The target is a PadR family transcriptional regulator from Thermoprotei.

Target sequence: MRINILKLFVLLLIDYYSPHGYELMKKISDLTNNILKPGPGTIYPLLFLLEKQGLIRKIVDNGRKRYCLTDLGRKFLYSNLDRLKKMIEELNRIIEIELKRKEIYGSDRGN

Starting minibinder sequence: MTEKEFIEKMKELFKLVEEYDKNPSEETSEKVDKVMEELAKYLNEDELEILTAYTYIRMYEDGLIKEVPEEYEKAYEKLKEKFEKALENQ

Folding the sequences together gives this model.
């Protein structure tokens, strides 16, 4: 079973929010400040892929379709959470350094 | 679903994706979902992964990505062949 960051991020958000497909797209955009902005041409094929892999399933709720993890999906996500957390912590540390460099660069250019 | 019907559904998918890009809406997003529901019955996991990365296919053909990732190579060739057959049969 292949791992990629969008797949893990989507599984995480499904477990946390149990969203509809459109809501999932909006949550990704909002949480990433529009850095990641998957459209329906990306998100819906991915959702059907995850369903075919047995990682998620559909729930019909008040005539609308939302998603949740299967037991297999939770097992997959939870076995990768520490790795995901470590990656995020390392990226945050690097970003904080780059933000300080940005401030110095702006000061040197006569702000 | 016949080959012709599959090709027409693929065209409908890309038209709706383009429509969404021009004027995002929940209504258009749900139309993409419904078209994908029909298509997904006829696509395996590798083909769905390639379709998920639709922009990668276009970027590869436009020369931005020089090689298709190895894990997608087989599914990419099958999906590309289906698209090429559709274009020739128009």
């Amino acid at each position: 079973m292949r791992i990629n960051i969008l797949k893990l991020f989507v599984l995480l958000l499904i477990d946390y929010y149990s969203p509809h497909g459109y809501e999932l797209m909006k949550k990704i955009s909002d949480l990433t400040n529009n850095i990641l902005k998957p459209g329906p041409g990306t998100i819906y094929p991915l959702l059907f892929l995850l369903e075919k892999q047995g990682l998620i399933r559909k729930i019909v709720d008040n005539g609308r379709k939302r998603y949740c993890l299967t037991d297999l999906g939770r097992k997959f996500l939870y076995s990768n959470l520490d790795r995901l957390k470590k990656m995020i912590e390392e990226l945050n540390r690097i970003i904080e350094i780059e933000l300080k460099r940005k401030e110095i660069y702006g000061s040197d250019r006569g702000n | 679903m016949t080959e012709k019907e599959f090709i027409e559904k693929m065209k409908e998918l890309f038209k709706l994706v383009e429509e969404y890009d021009k004027n995002p809406s929940e209504e258009t997003s749900e139309k993409v979902d419904k078209v994908m529901e029909e298509l997904a019955k006829y696509l395996n996991e590798d083909e769905l992964e390639i379709l998920t990365a639709y922009t990668y296919i276009r970027m590869y053909e436009d020369g931005l990505i020089k090689e298709v990732p190895e894990e997608y190579e087989k599914a990419y060739e099958k999906l590309k062949e289906k698209f090429e057959k559709a274009l020739e049969n128009q």

Every structure and outcome described here is a computed prediction, and none has been checked by experiment.

The first variant, Y20M+S25L+E71D, greatly reduces predicted binding relative to the starting design. Originally, binder Y20 in helix 1 rests against target Y22, M25 and P40, loop residue S25 grazes target Y22, and E71 meets target R2. The variant cannot be placed reliably, so its contacts are unknown. Losing the broad tyrosine ring is one plausible cause.

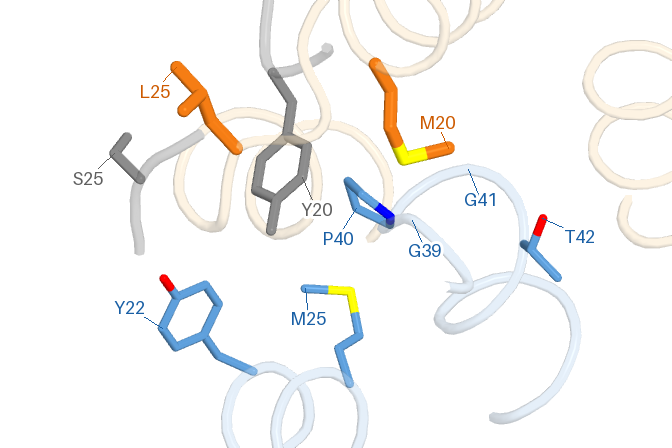
Y20M and S25L laid onto the earlier pose near target Y22, M25 and P40, with old side chains gray, new ones orange and target residues blue. Dashes in these pictures mark polar contacts in a single prediction; the discussion ignores those that don't recur across predictions.

Y20W+E26L+L51I is disfavored by the calculation. Tryptophan keeps contact with target M25 and P40 but exchanges Y22 for G39. Binder L26 still touches target Y22, although it lacks the charge for the former salt bridge to target R64, and binder I51 preserves the contact with target P45. New contacts elsewhere apparently do not compensate.

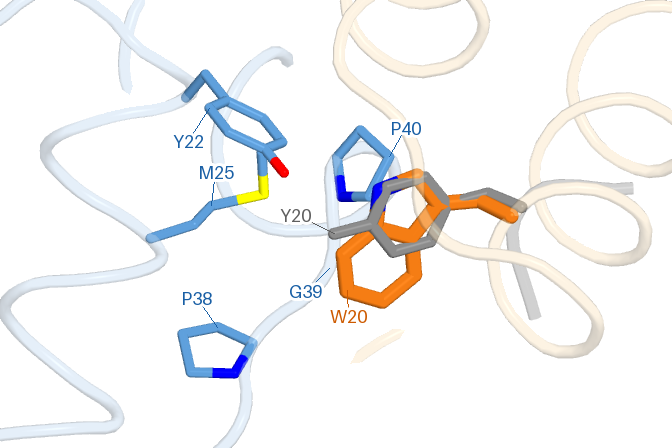
Y20W beside target Y22, M25, G39 and P40.

With D33M+E45A+L51F, predicted binding falls sharply. In binder helix 2, D33 both lies against target Y44 and pairs with target K65; methionine retains only the Y44 contact. Alanine at binder position 45 gives up most of the glutamate's contact with target L49, K52 and Q53, while F51 stays against target P45. The binder also moves, so the cost may be spread across the interface.

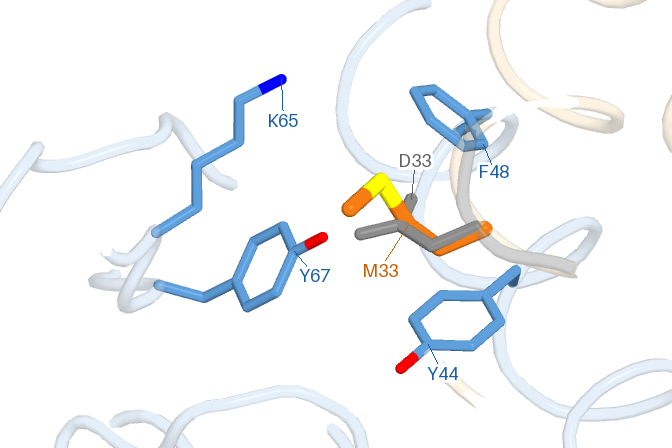
D33M with target Y44, F48, K65 and Y67.

Predicted binding is also reduced by L48I+Y72F+A86K. Isoleucine, which branches closer to the backbone than leucine, moves the contact of binder position 48 from target F48 to P45. Binder F72 no longer engages target R2, and position 86 remains off the interface. Binder L51 and T52 lose their hold on target P45 and L46, suggesting a poorer fit for helix 3.

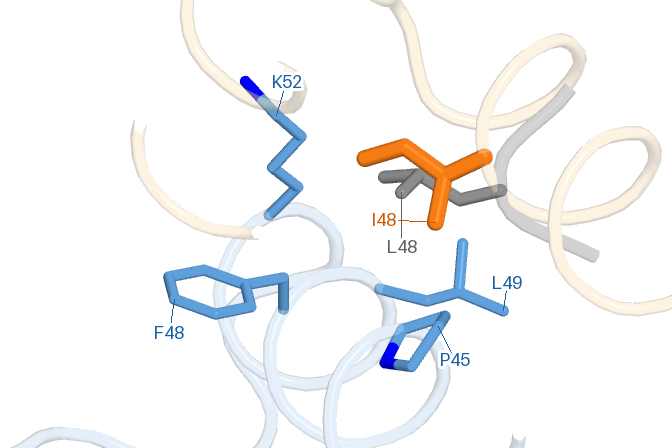
L48I among target P45, F48, L49 and K52.

The calculation strongly disfavors V32S+D33N+E71K and finds no dependable arrangement of the complex. Serine replaces a nonpolar valine that lay against target P40 and Y44. Asparagine removes the charge that paired with target K65, and lysine brings a positive charge to a position beside target R2. Any of these could contribute.

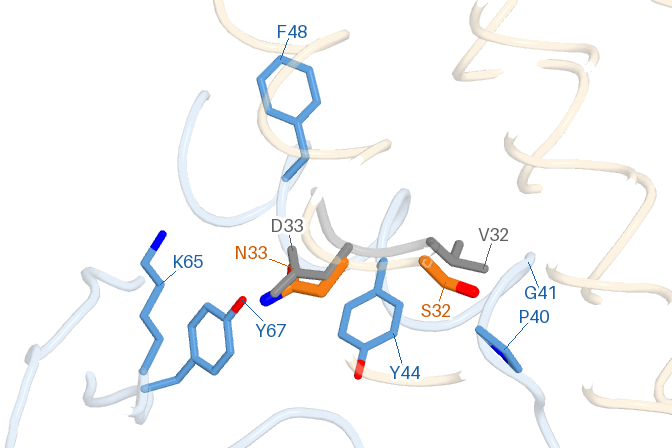
D33N and V32S near target P40, Y44 and K65.

M36K+E45H+E49R likewise gives a large drop in predicted binding, with no trustworthy pose. Binder M36 normally sits among target Y44, P45 and F48, a largely nonpolar setting that should accommodate lysine's charge poorly. Binder E45 had also touched the target, and E49R reverses the charge of a salt-bridge partner of target R2.

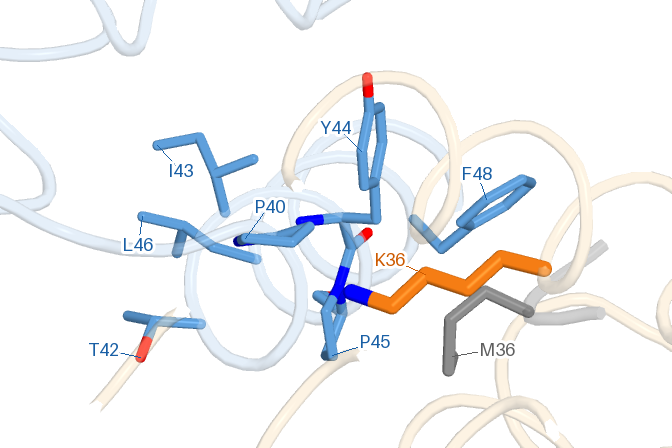
M36K laid onto the earlier pose, beside target Y44, P45 and F48.

For S29M+E37L+L43A, predicted binding is greatly reduced and the binder's placement is uncertain. The small S29 of the binder had touched target Y22 and hydrogen-bonded to Y44; methionine is bulkier and has no hydroxyl to offer. The other mutations alter binder E37, which lay against target F48, and L43, which only brushed target K52.

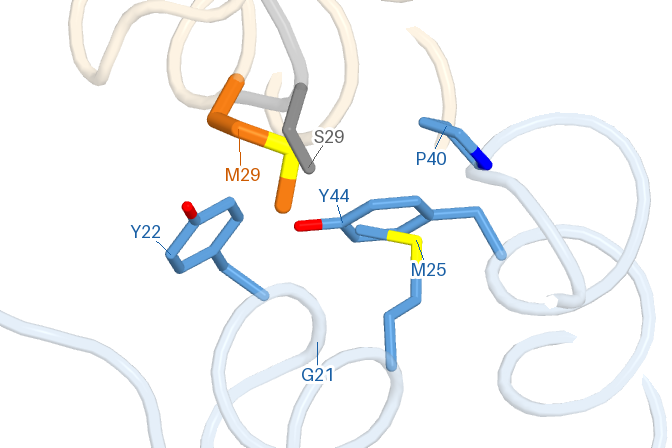
S29M near target Y22, M25, P40 and Y44.

Y20S+E30R+L51F is heavily disfavored. Serine reaches only target P40 of the patch that tyrosine covered, and binder R30 puts a like charge close to target R64. Binder F51 spreads across target P45, F48 and L49, but the binder repositions and its S29 loses the hydrogen bond to target Y44. Wider contact at one site does not ensure a better interface.

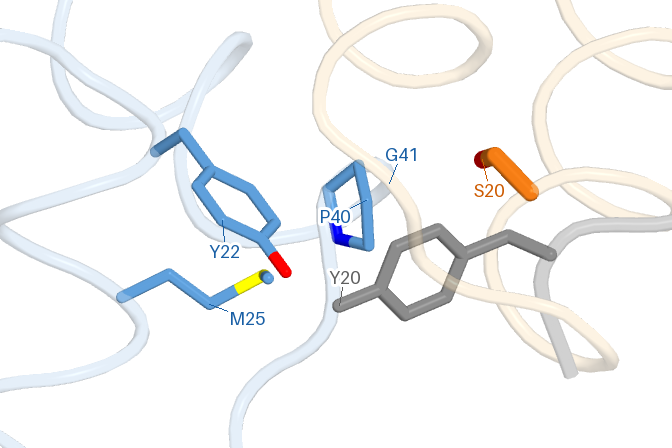
Y20S with target Y22, M25, P40 and G41.

L43I+D62E+F83L improves predicted binding and becomes the running best. Binder D62 in helix 3 had no lasting contact, whereas glutamate, one methylene longer, lies against target P38 and hydrogen-bonds to T42 and the G39 backbone. Binder I43 now meets target F48, and position 83 remains off the interface. The binder settles differently, with its E37 leaving target F48 to pair with K65. The added reach at position 62 is an attractive explanation, though it is not isolated.

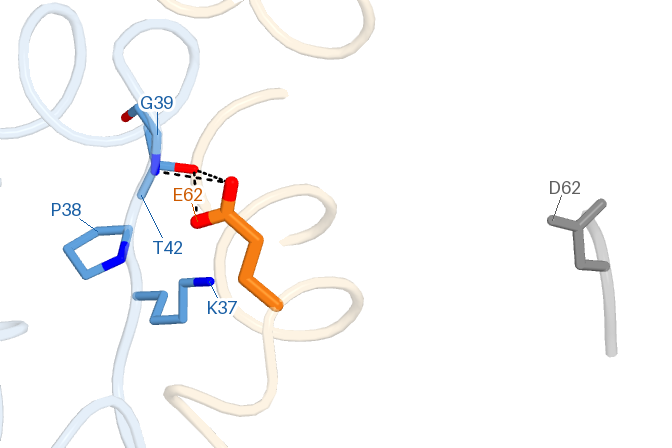
D62E near target P38, G39 and T42, with the old binder laid onto the new pose.

Added to that design, E37D+L39I+Y60K improves predicted binding further and is carried forward. Binder E37 paired with target K65, while the shorter aspartate forms salt bridges with both K58 and K65 on the target's strands. Binder positions 39 and 60 make no persistent target contact before or after. Better placement of the negative charge may explain the gain, although indirect effects of the other mutations are possible.

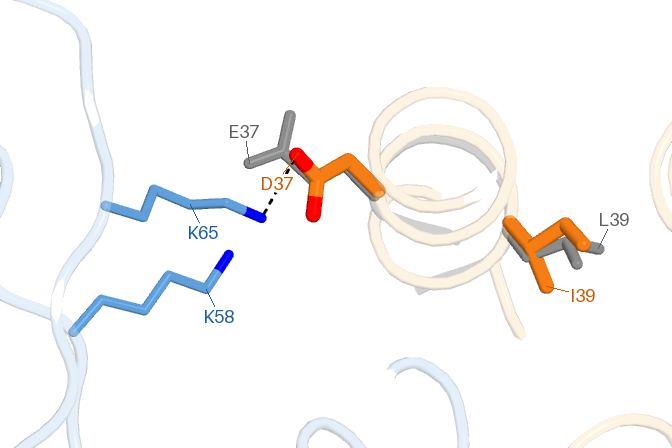
E37D and L39I, with target K58 and K65.

Against the new running best, Y20E+D33F+L51F sharply reduces predicted binding and yields no reliable pose. Glutamate introduces charge where binder Y20 covered the nonpolar M25 and P40 of the target. Phenylalanine at binder position 33 cannot form the salt bridge to target K65, and at position 51 it adds bulk beside target F48.

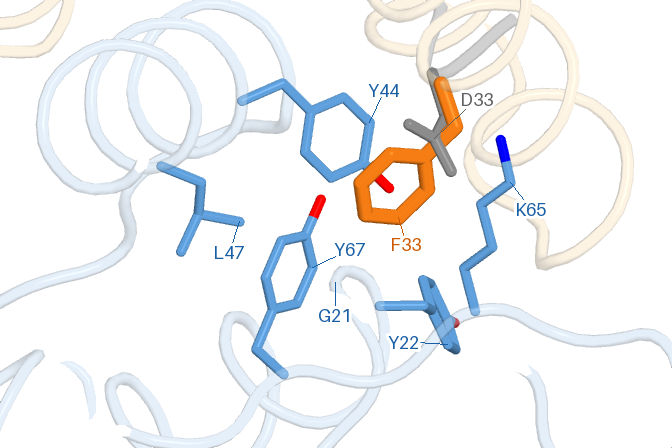
D33F near target Y22, Y44, K65 and Y67.

V17A+Y20F+E62H is disfavored. Binder F20 covers target M25 and P40 and also reaches Y22, so the ring's contacts survive without its hydroxyl. Binder A17, however, scarcely reaches target G41, and H62 loses the glutamate's contacts with target P38, G39 and T42. These losses seem likelier causes than the change of ring.

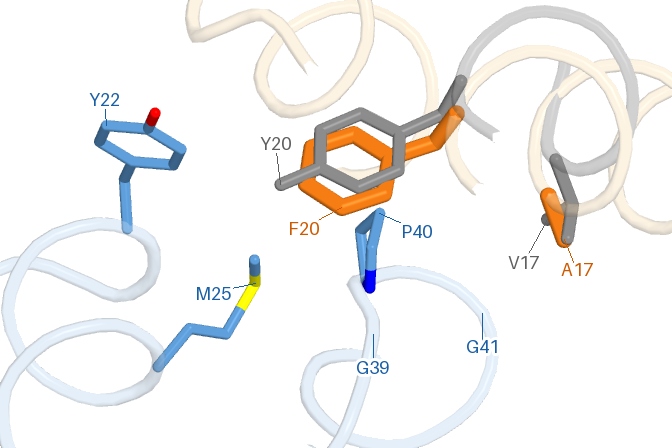
Y20F and V17A beside target Y22, M25, P40 and G41.

Predicted binding drops steeply with S29N+D33I+A40Y. Binder N29 preserves the hydrogen bond to target Y44, and Y40 extends from target F48 to E51 and K52. Binder I33 touches target Y44 but cannot pair with K65, again suggesting that the charge here matters. Elsewhere, binder Y20 and E62 lose contact with target M25 and P38, respectively.

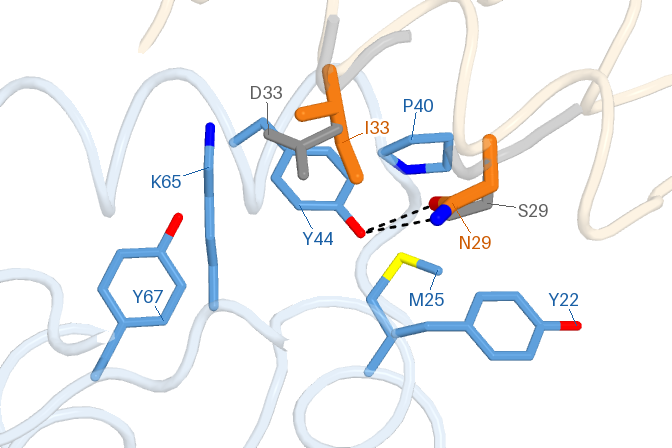
S29N and D33I near target Y22, Y44 and K65.

V17H+E26W+E62N is also strongly disfavored. Binder H17 makes only glancing contact with target G41, while W26 remains against target Y22. Asparagine at binder position 62 keeps the hydrogen bond to target T42 but loses P38 and the G39 backbone, and binder L64 also leaves target P38. A shorter, neutral side chain appears to hold this target loop less well.

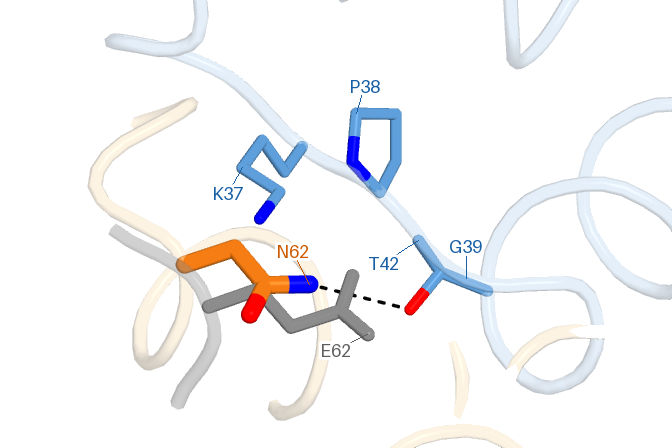
E62N with target P38, G39 and T42.

The calculation favors T52I+K80M+K82L, which becomes the running best. Replacing threonine with isoleucine makes binder position 52 fully nonpolar, a reasonable match for target L49, which both side chains touch. Positions 80 and 82 in helix 4 stay off the interface. Binder M59 gains target M1 and L46, and I65 gains target N4, while Y54 loses a hydrogen bond to the target G41 backbone and L64 leaves target L6. The contacts do not single out a cause.

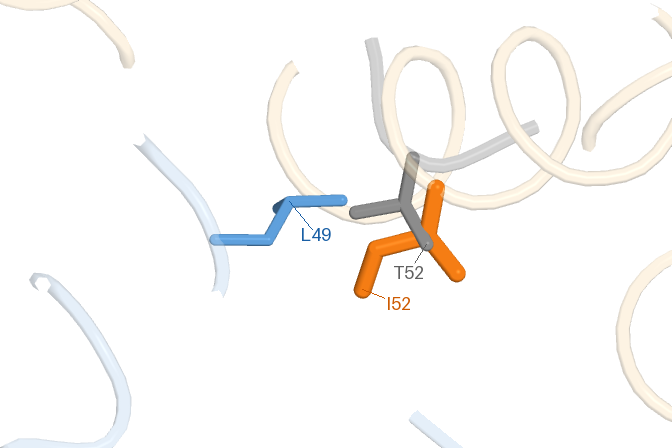
T52I beside target L49.

From there, E30D+V32S+M59A reduces predicted binding. Binder D30 retains the salt bridge to target R64, and S32 still touches target P40 and Y44. Alanine at position 59 gives up methionine's nonpolar contacts with target M1, L6 and L46, although its backbone hydrogen-bonds to target T42. Binder Y56 also loses target M1 and R2, pointing to a looser fit around the target's N-terminus.

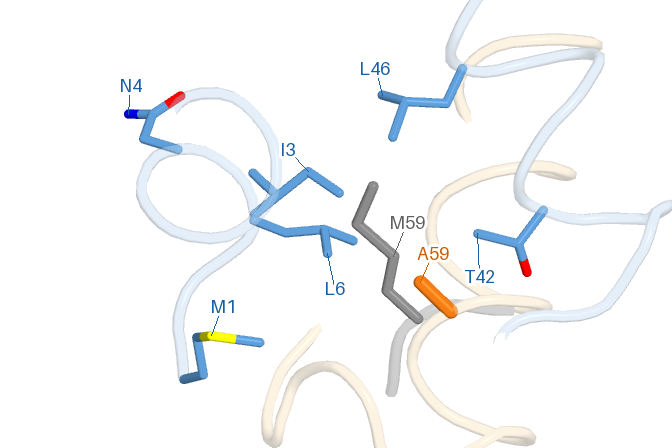
M59A among target M1, L6, T42 and L46.

Y54R+E62R+L64I causes a large reduction in predicted binding. Binder R54 loses the tyrosine's contact with target P45. Binder R62 abandons target P38, G39 and T42 for the backbone of N34, and I64 moves from target L36 and P38 to I35. The binder is displaced and its I43 and L51 leave target F48, so the disruption extends well beyond the mutated sites.

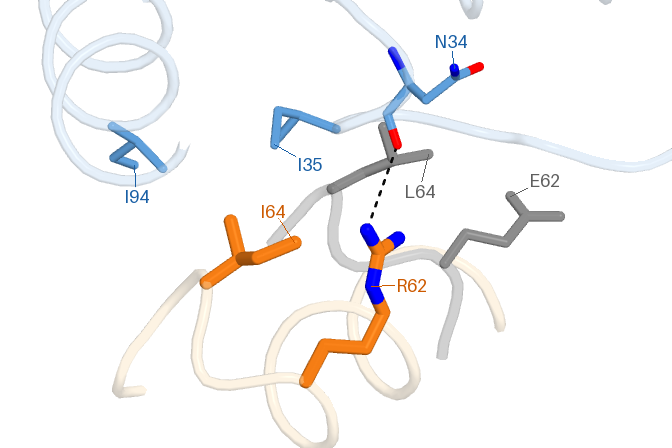
E62R and L64I near target N34 and I35, with the old binder laid onto the new pose.

Y20Q+E26W+Y54E is strongly disfavored, and no credible pose emerges. Polar side chains replace the binder rings that covered target M25, P40 and P45, while tryptophan removes the charge that paired with target R64. Both nonpolar and electrostatic complementarity probably suffer.

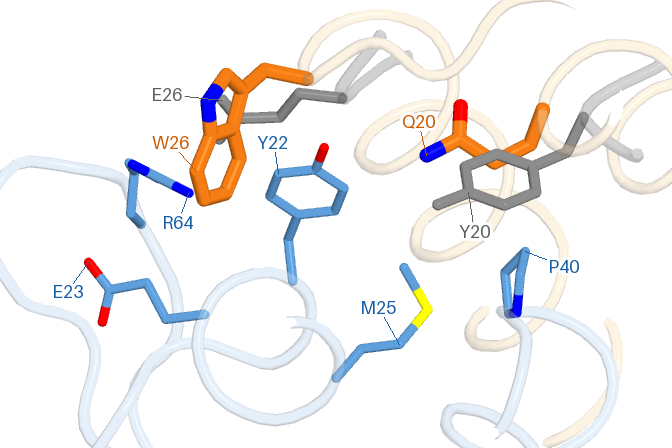
E26W and Y20Q laid onto the earlier pose near target Y22, M25, P40 and R64.

The best design overall combines L43I+D62E+F83L, E37D+L39I+Y60K and T52I+K80M+K82L. Its predicted binding is greatly improved over the starting design, and its interface is modelled with confidence.

Final sequence: MTEKEFIEKMKELFKLVEEYDKNPSEETSEKVDKVMDEIAKYINEDELEILIAYTYIRMKEEGLIKEVPEEYEKAYEKLMELLEKALENQ

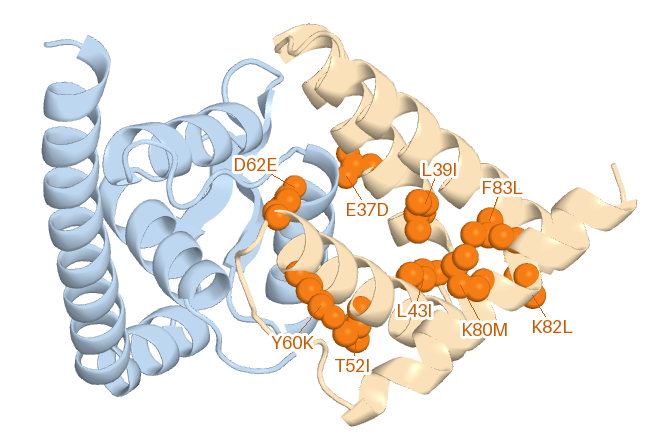
The final complex, with the target pale blue, the binder pale orange and side chains that differ from the start shown as orange spheres.

Because mutations were always combined, the preferences of individual positions remain inferences. The predictions favor a binder that covers the target's P40, Y44, P45, F48 and L49 with largely nonpolar side chains: V32, M36, A40, I43, L51, I52 and Y54. Binder M59 extends this surface to target M1, L6 and L46, supported by T55 and Y56. An aromatic ring suits binder position 20, against target M25 and P40; tyrosine is preferred, and variants carrying other rings lose less than those without one. A small serine at binder position 29 hydrogen-bonds to target Y44.

Around this core, the calculation favors acidic binder residues facing the target's positive charges: E26 and E30 at R64, D33 at K65, D37 at K58 and K65, and E71 at R2. Glutamate at binder position 62 has the reach and hydrogen-bond acceptors to engage target T42 and the G39 backbone. The predictions argue against removing or reversing these charges, placing charged residues on the nonpolar patch, shortening M59 or enlarging L51 to phenylalanine, even when a replacement touches more of the target.